User: A histidine sits in a loop of the urease accessory protein UreE from Desulfovibrionaceae, two residues before a helical proline. What does a nanobody need to fit this patch?

Target: MLRIREILAAPDGRTDDALTLPHHLRARSRQRVRLDSGREAGLLLPRGTVLRDGDVLLAEDGCRVLVRADIEPLSEACFADGQAMAMACFHLGNRHVPLEIGLGRIRYIHDPVVDDMLRTMGFAVTALMGPFHPEAGAYHMPHIRLNCEPVYVGSRP

Starting nanobody: QVQLVESGGGLVQPGGSLRLSCAASGFTDSVQIYAWFRQAPGKEREGVSWLFVSDDFTTYVDSVKDRFTISRHNANNTVYLQMNMLKPEDTAIYYCAAKLDPSLYVRPSQYDYWGQGTQVTVSS

Expert: That is the target's His110, with numbering sequential along each chain rather than by an antibody scheme. All structures and binding effects here are predictions, not measurements. Each candidate is compared with the baseline, the best design so far.

User: What happens with Tyr105 to Asp, in the nanobody's CDR3?

Expert: The starting design has no reliable pose, so Tyr105 has no contacts to assign. The calculation strongly favors the mutation, making this the baseline. Asp105 rests against the target's His24, where a short, acidic side chain plausibly suits the polar imidazole ring.

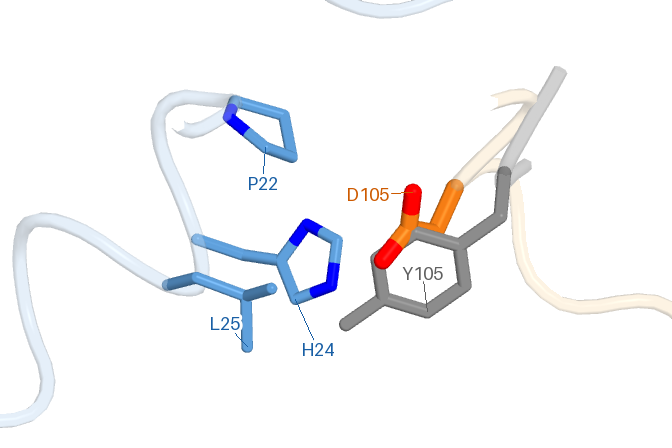
Tyr105 to Asp, with the old side chain gray, the new one orange, and target Pro22, His24 and Leu25 blue. In every panel, a dashed line is a polar contact in that particular model; some don't hold up in repeat predictions, and the text doesn't count them.

User: And Phe57 to Tyr in CDR2, with Tyr111 to Phe in CDR3?

Expert: Phe57 lies against the target's His110 and Ala127, while Tyr111 makes no lasting contact. The pair is favored, and both carry forward. Tyr57 keeps those neighbors, adds Pro73 and Leu74, and hydrogen-bonds to the backbone of Leu74 and Leu128. Phe111 makes no lasting contact either. The new bonds are a plausible explanation, but the mutations are not separated.

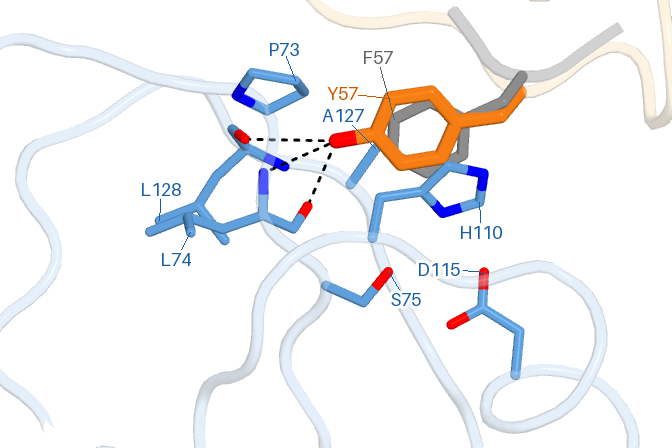
Phe57 to Tyr, with target Pro73, Leu74, His110, Ala127 and Leu128.

User: What about Phe52 to Tyr, also in CDR2?

Expert: Phe52 packs against the target's Pro73 and His110. This candidate is strongly disfavored and has no dependable pose. The spot may lack room or a partner for the added hydroxyl.

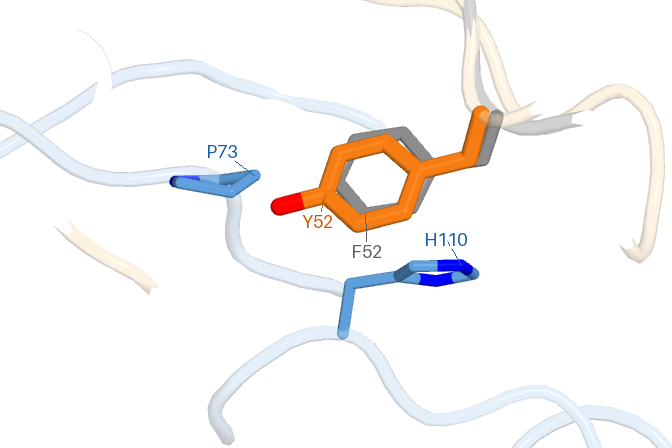
Phe52 to Tyr, near target Pro73 and His110.

User: How do Ser54 to Thr and Tyr57 to Leu fare together?

Expert: In CDR2, Ser54 grazes the target's Pro112, while Tyr57 supplies packing and backbone bonds. The calculation disfavors the combination. Thr54 has no stable contact, and Leu57 retains only His110 and Ala127. The nanobody's Leu104 gains Pro73 and His110, but Phe52 loses His110, Thr59 loses its bond to Leu128, and Asp55 moves away from the target's Asp115. Either mutation could be responsible.

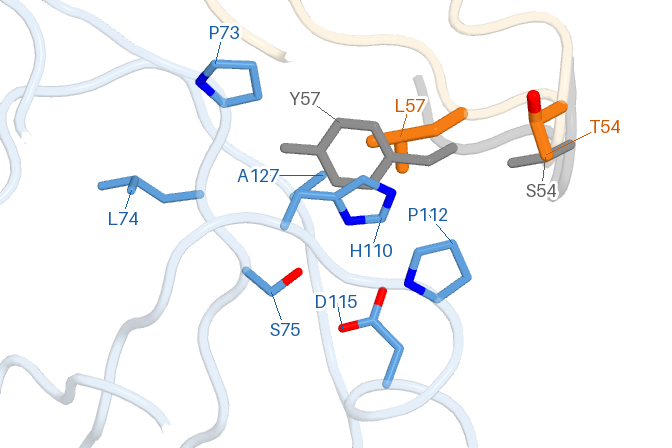
Ser54 to Thr and Tyr57 to Leu, with target Pro73, Leu74, His110, Pro112 and Ala127.

User: Suppose Tyr57 goes to Pro?

Expert: Tyr57 spans the target's Pro73, Leu74, His110 and Ala127. Proline is heavily disfavored, and no clear pose emerges. It lacks the aromatic ring and hydroxyl, and its constrained backbone may distort CDR2.

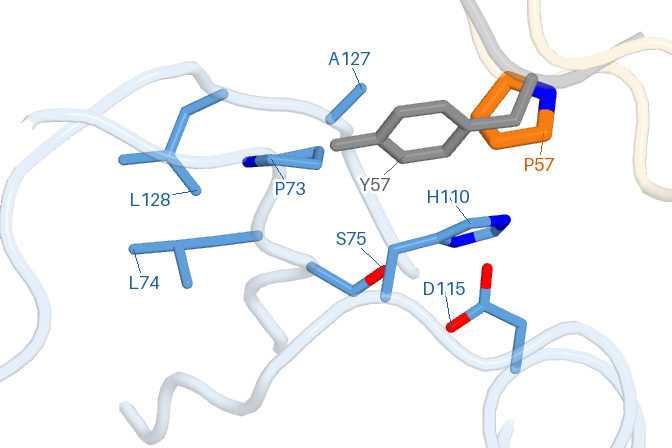
Tyr57 to Pro, laid onto the earlier pose beside target Pro73, Leu74, His110 and Ala127.

User: And Tyr57 to Arg?

Expert: This replaces the same ring and its bonds to the target's Leu74 and Leu128. The calculation strongly disfavors it, leaving the pose uncertain. Arginine can donate hydrogen bonds, but a flexible, charged chain probably fits this largely nonpolar patch poorly.

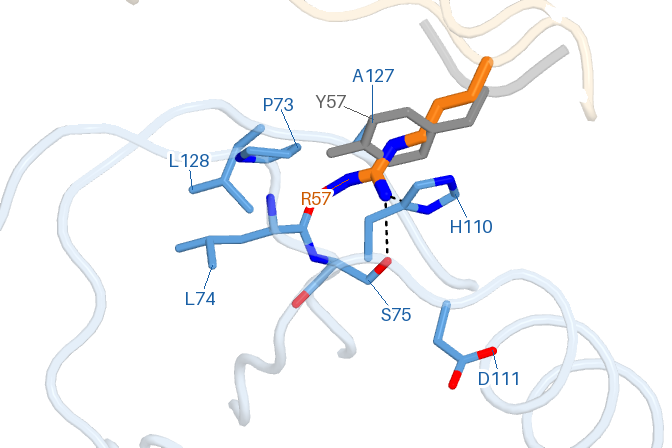
Tyr57 to Arg, with target Pro73, Leu74, His110, Ala127 and Leu128.

User: What does Asp55 to Lys do in CDR2?

Expert: Asp55 hydrogen-bonds to the target's His110 and touches Pro112, close to the like-charged Asp115. Reversing the charge is strongly disfavored, with no trustworthy pose. Lysine cannot accept a hydrogen bond as aspartate does, which suggests that the His110 bond outweighs any relief of repulsion.

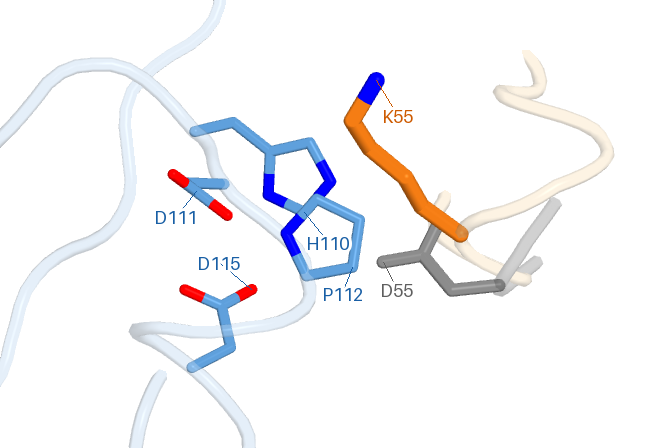
Asp55 to Lys, laid onto the earlier pose near target His110, Pro112 and Asp115.

User: How about Leu104 to Val in CDR3?

Expert: Leu104 leans on the target's Ile109. Valine is favored by the calculation and joins the baseline. It touches the same residue, so the contacts do not explain the gain, though a smaller hydrophobic group may fit more comfortably.

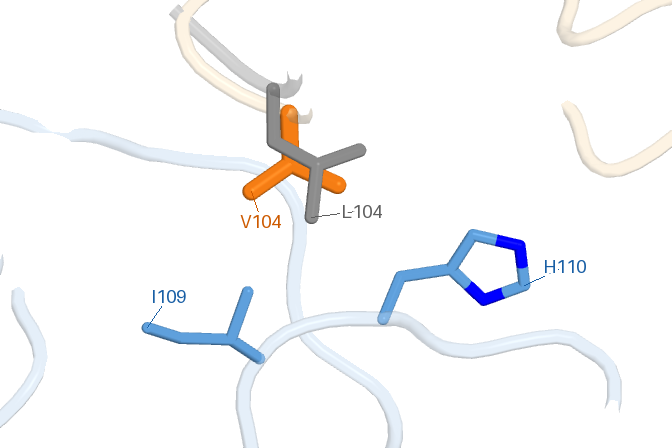
Leu104 to Val, beside target Ile109 and His110.

User: What if Tyr57 goes to Leu on its own?

Expert: Tyr57 still has its broad packing and its bonds to the target's Leu74 and Leu128. The mutation is disfavored. Leu57 touches only His110 and Ala127, and the nanobody's Thr59 again loses its bond to Leu128. Leucine therefore carries a cost without Thr54, probably because hydrophobic bulk cannot replace tyrosine's reach and hydrogen bonding.

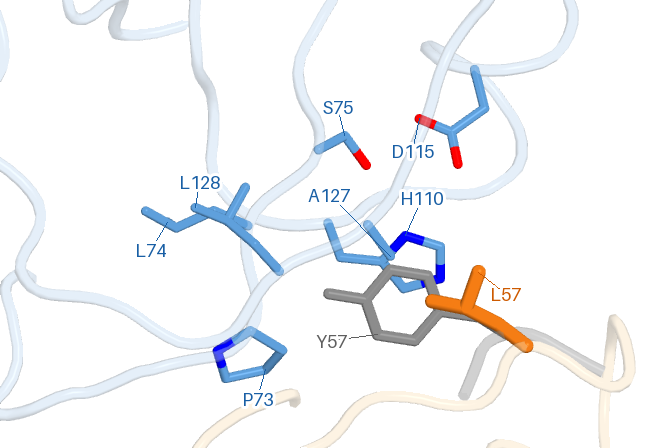
Tyr57 to Leu, with target Pro73, Leu74, His110, Ala127 and Leu128.

User: And Ser54 to Phe?

Expert: Ser54 only brushes the target's Pro112. The calculation comes out strongly against phenylalanine. The ring finds no steady partner, and the nanobody's Asp105 loses a hydrogen bond that it makes to His24 in the baseline. The added bulk may shift how the whole nanobody sits.

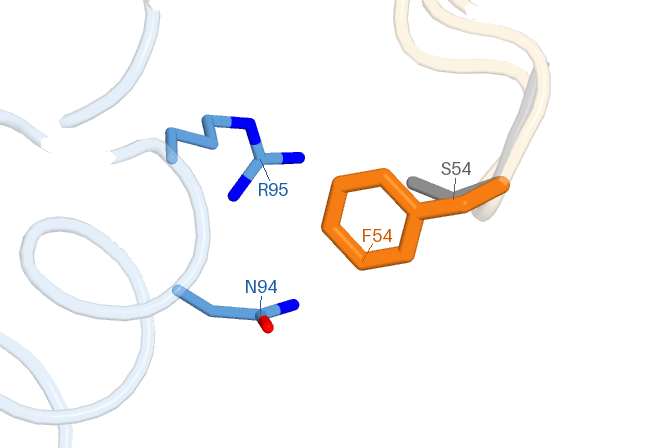
Ser54 to Phe, with the old binder laid onto the new pose, near target Asn94 and Arg95.

User: What comes of Arg107 to Tyr in CDR3?

Expert: Arg107 rests on the target's Pro22. Tyrosine is strongly disfavored. It keeps Pro22, adds Leu25, and hydrogen-bonds to Asp70 and the Thr20 backbone, while the nanobody's Thr59 loses its bond to Leu128. Gains at CDR3 may come at CDR2's expense, although the contacts hardly explain so large a drop.

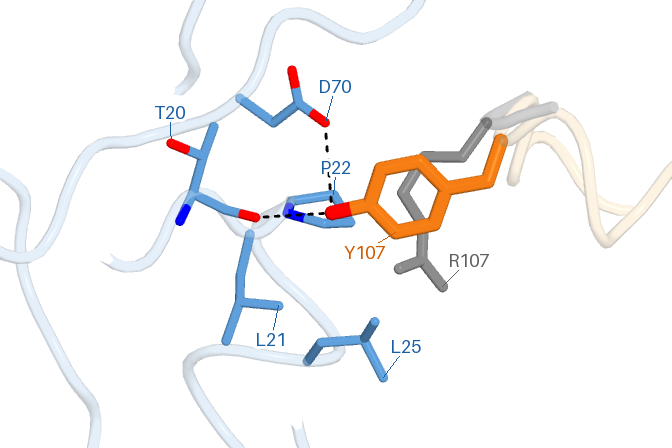
Arg107 to Tyr, with target Thr20, Pro22, Leu25 and Asp70.

User: What about its neighbor, Val106 to Ala?

Expert: Val106 sits against the target's Pro73. The calculation is essentially indifferent, so valine stays. Alanine still reaches Pro73, suggesting that a small nonpolar group is enough.

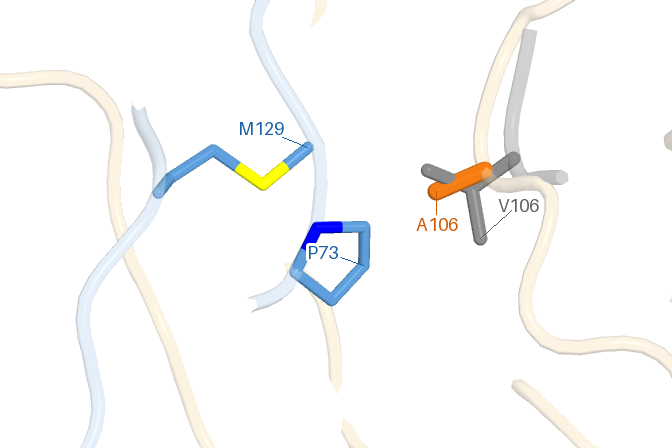
Val106 to Ala, near target Pro73 and Met129.

User: How does Thr59 to Asn fare in CDR2?

Expert: Thr59 hydrogen-bonds to the backbone of the target's Leu128 and Met129, and packs against Met129. This candidate is disfavored. Asn59 preserves those contacts and adds packing on Leu128, but the nanobody's Tyr57 loses its bond there. Compact, branched threonine may align this stretch better with the target's strand.

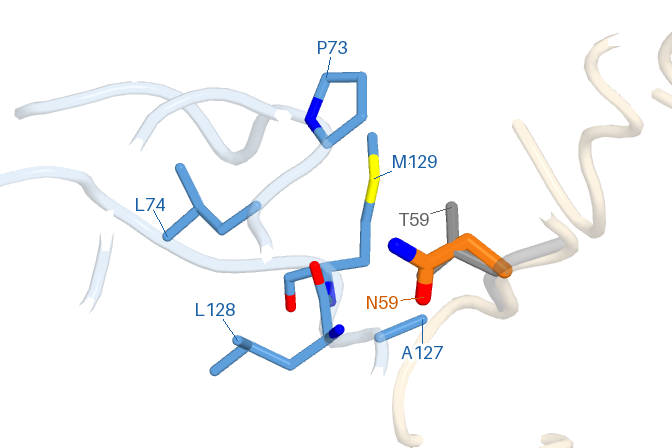
Thr59 to Asn, alongside target Ala127, Leu128 and Met129.

User: And Phe52 to Trp with Asp105 to Gln?

Expert: Phe52 contacts the target's Pro73 and His110, while Asp105 touches and hydrogen-bonds to His24. Together the mutations are disfavored by the calculation. Trp52 keeps both neighbors, and Gln105 touches His24 without the bond. The nanobody's Val104 gains Pro73, and Arg107 trades Pro22 for a Thr20 backbone bond and a salt bridge with Asp70. The lost His24 bond or the larger ring could be the cause.

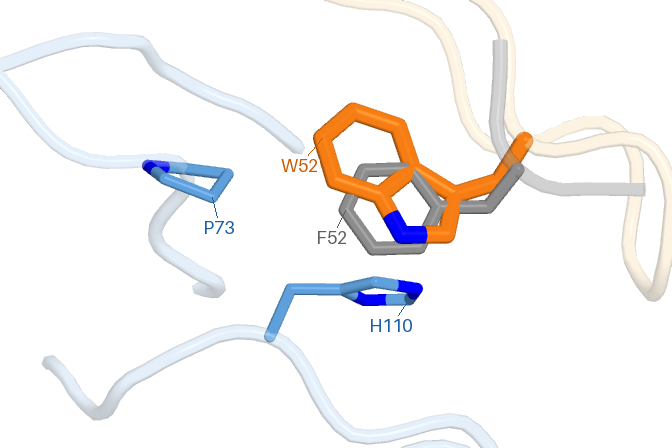
Phe52 to Trp, beside target Pro73 and His110.

User: What happens with Tyr57 to Ile?

Expert: Tyr57 links the target's Pro73, Leu74, His110, Ala127 and Leu128. The calculation disfavors isoleucine, which touches only His110. The nanobody's Thr59 now packs on Ala127 and Leu128 but loses its backbone bonds to Leu128 and Met129. As with leucine, removing tyrosine seems to unsettle the neighboring hydrogen bonds.

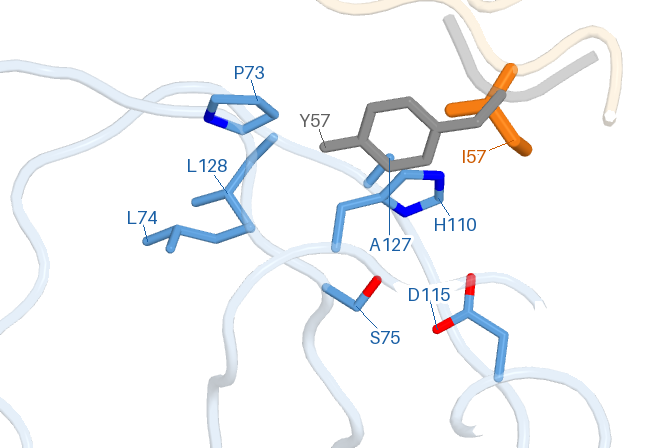
Tyr57 to Ile, with target Pro73, Leu74, His110, Ala127 and Leu128.

User: And Asp105 to Glu?

Expert: Asp105 packs against the target's His24 and hydrogen-bonds to it. The longer acid is disfavored. Glu105 keeps both interactions, so the contacts leave this unexplained, though its extra flexibility may carry a cost.

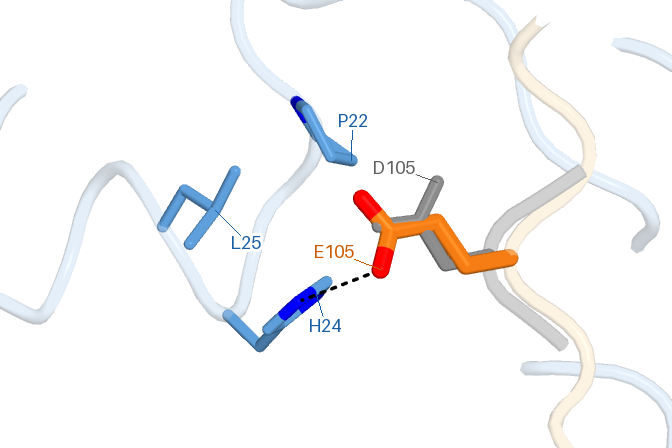
Asp105 to Glu, with target Pro22, His24 and Leu25.

User: Which design comes out best overall?

Expert: The one carrying Phe57 to Tyr, Leu104 to Val, Tyr105 to Asp and Tyr111 to Phe. The calculation strongly favors it over the start, and its predicted interface is confident.

Final nanobody: QVQLVESGGGLVQPGGSLRLSCAASGFTDSVQIYAWFRQAPGKEREGVSWLFVSDDYTTYVDSVKDRFTISRHNANNTVYLQMNMLKPEDTAIYYCAAKLDPSVDVRPSQFDYWGQGTQVTVSS

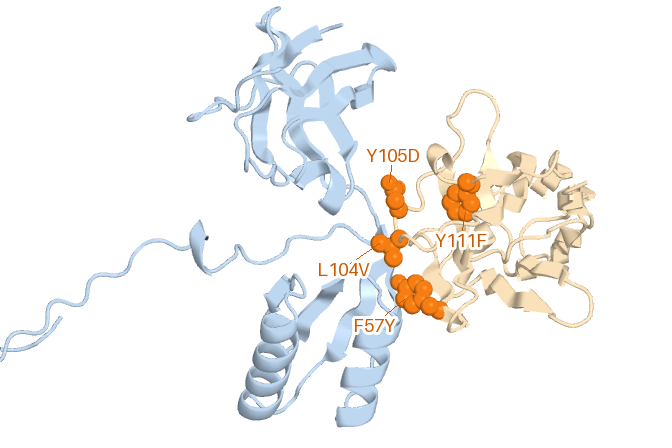
The final complex, with the target pale blue, the nanobody pale orange, and side chains that differ from the start as orange spheres.

User: So what does this target want from a binder?

Expert: In CDR2, the predictions favor Tyr57 and Thr59 hydrogen-bonding to the target's strand backbone at Leu74, Leu128 and Met129. Phe52 supplies a nonpolar ring against Pro73 and His110, and Asp55 a short hydrogen-bonding partner for His110. Trp50 also rests on Met129, though no candidate varies it.

In CDR3, they favor short, acidic Asp105 at the target's His24, compact Val104 at Ile109, valine or alanine at 106 against Pro73, and Arg107 at Pro22.

They disfavor aliphatic residues, proline or arginine at nanobody position 57, tyrosine at 52, 105 or 107, a bulky ring at 54, lysine at 55, asparagine at 59 and glutamate at 105. Extra contacts are not favored here when they come at the expense of CDR2's hydrogen bonds to the target's backbone.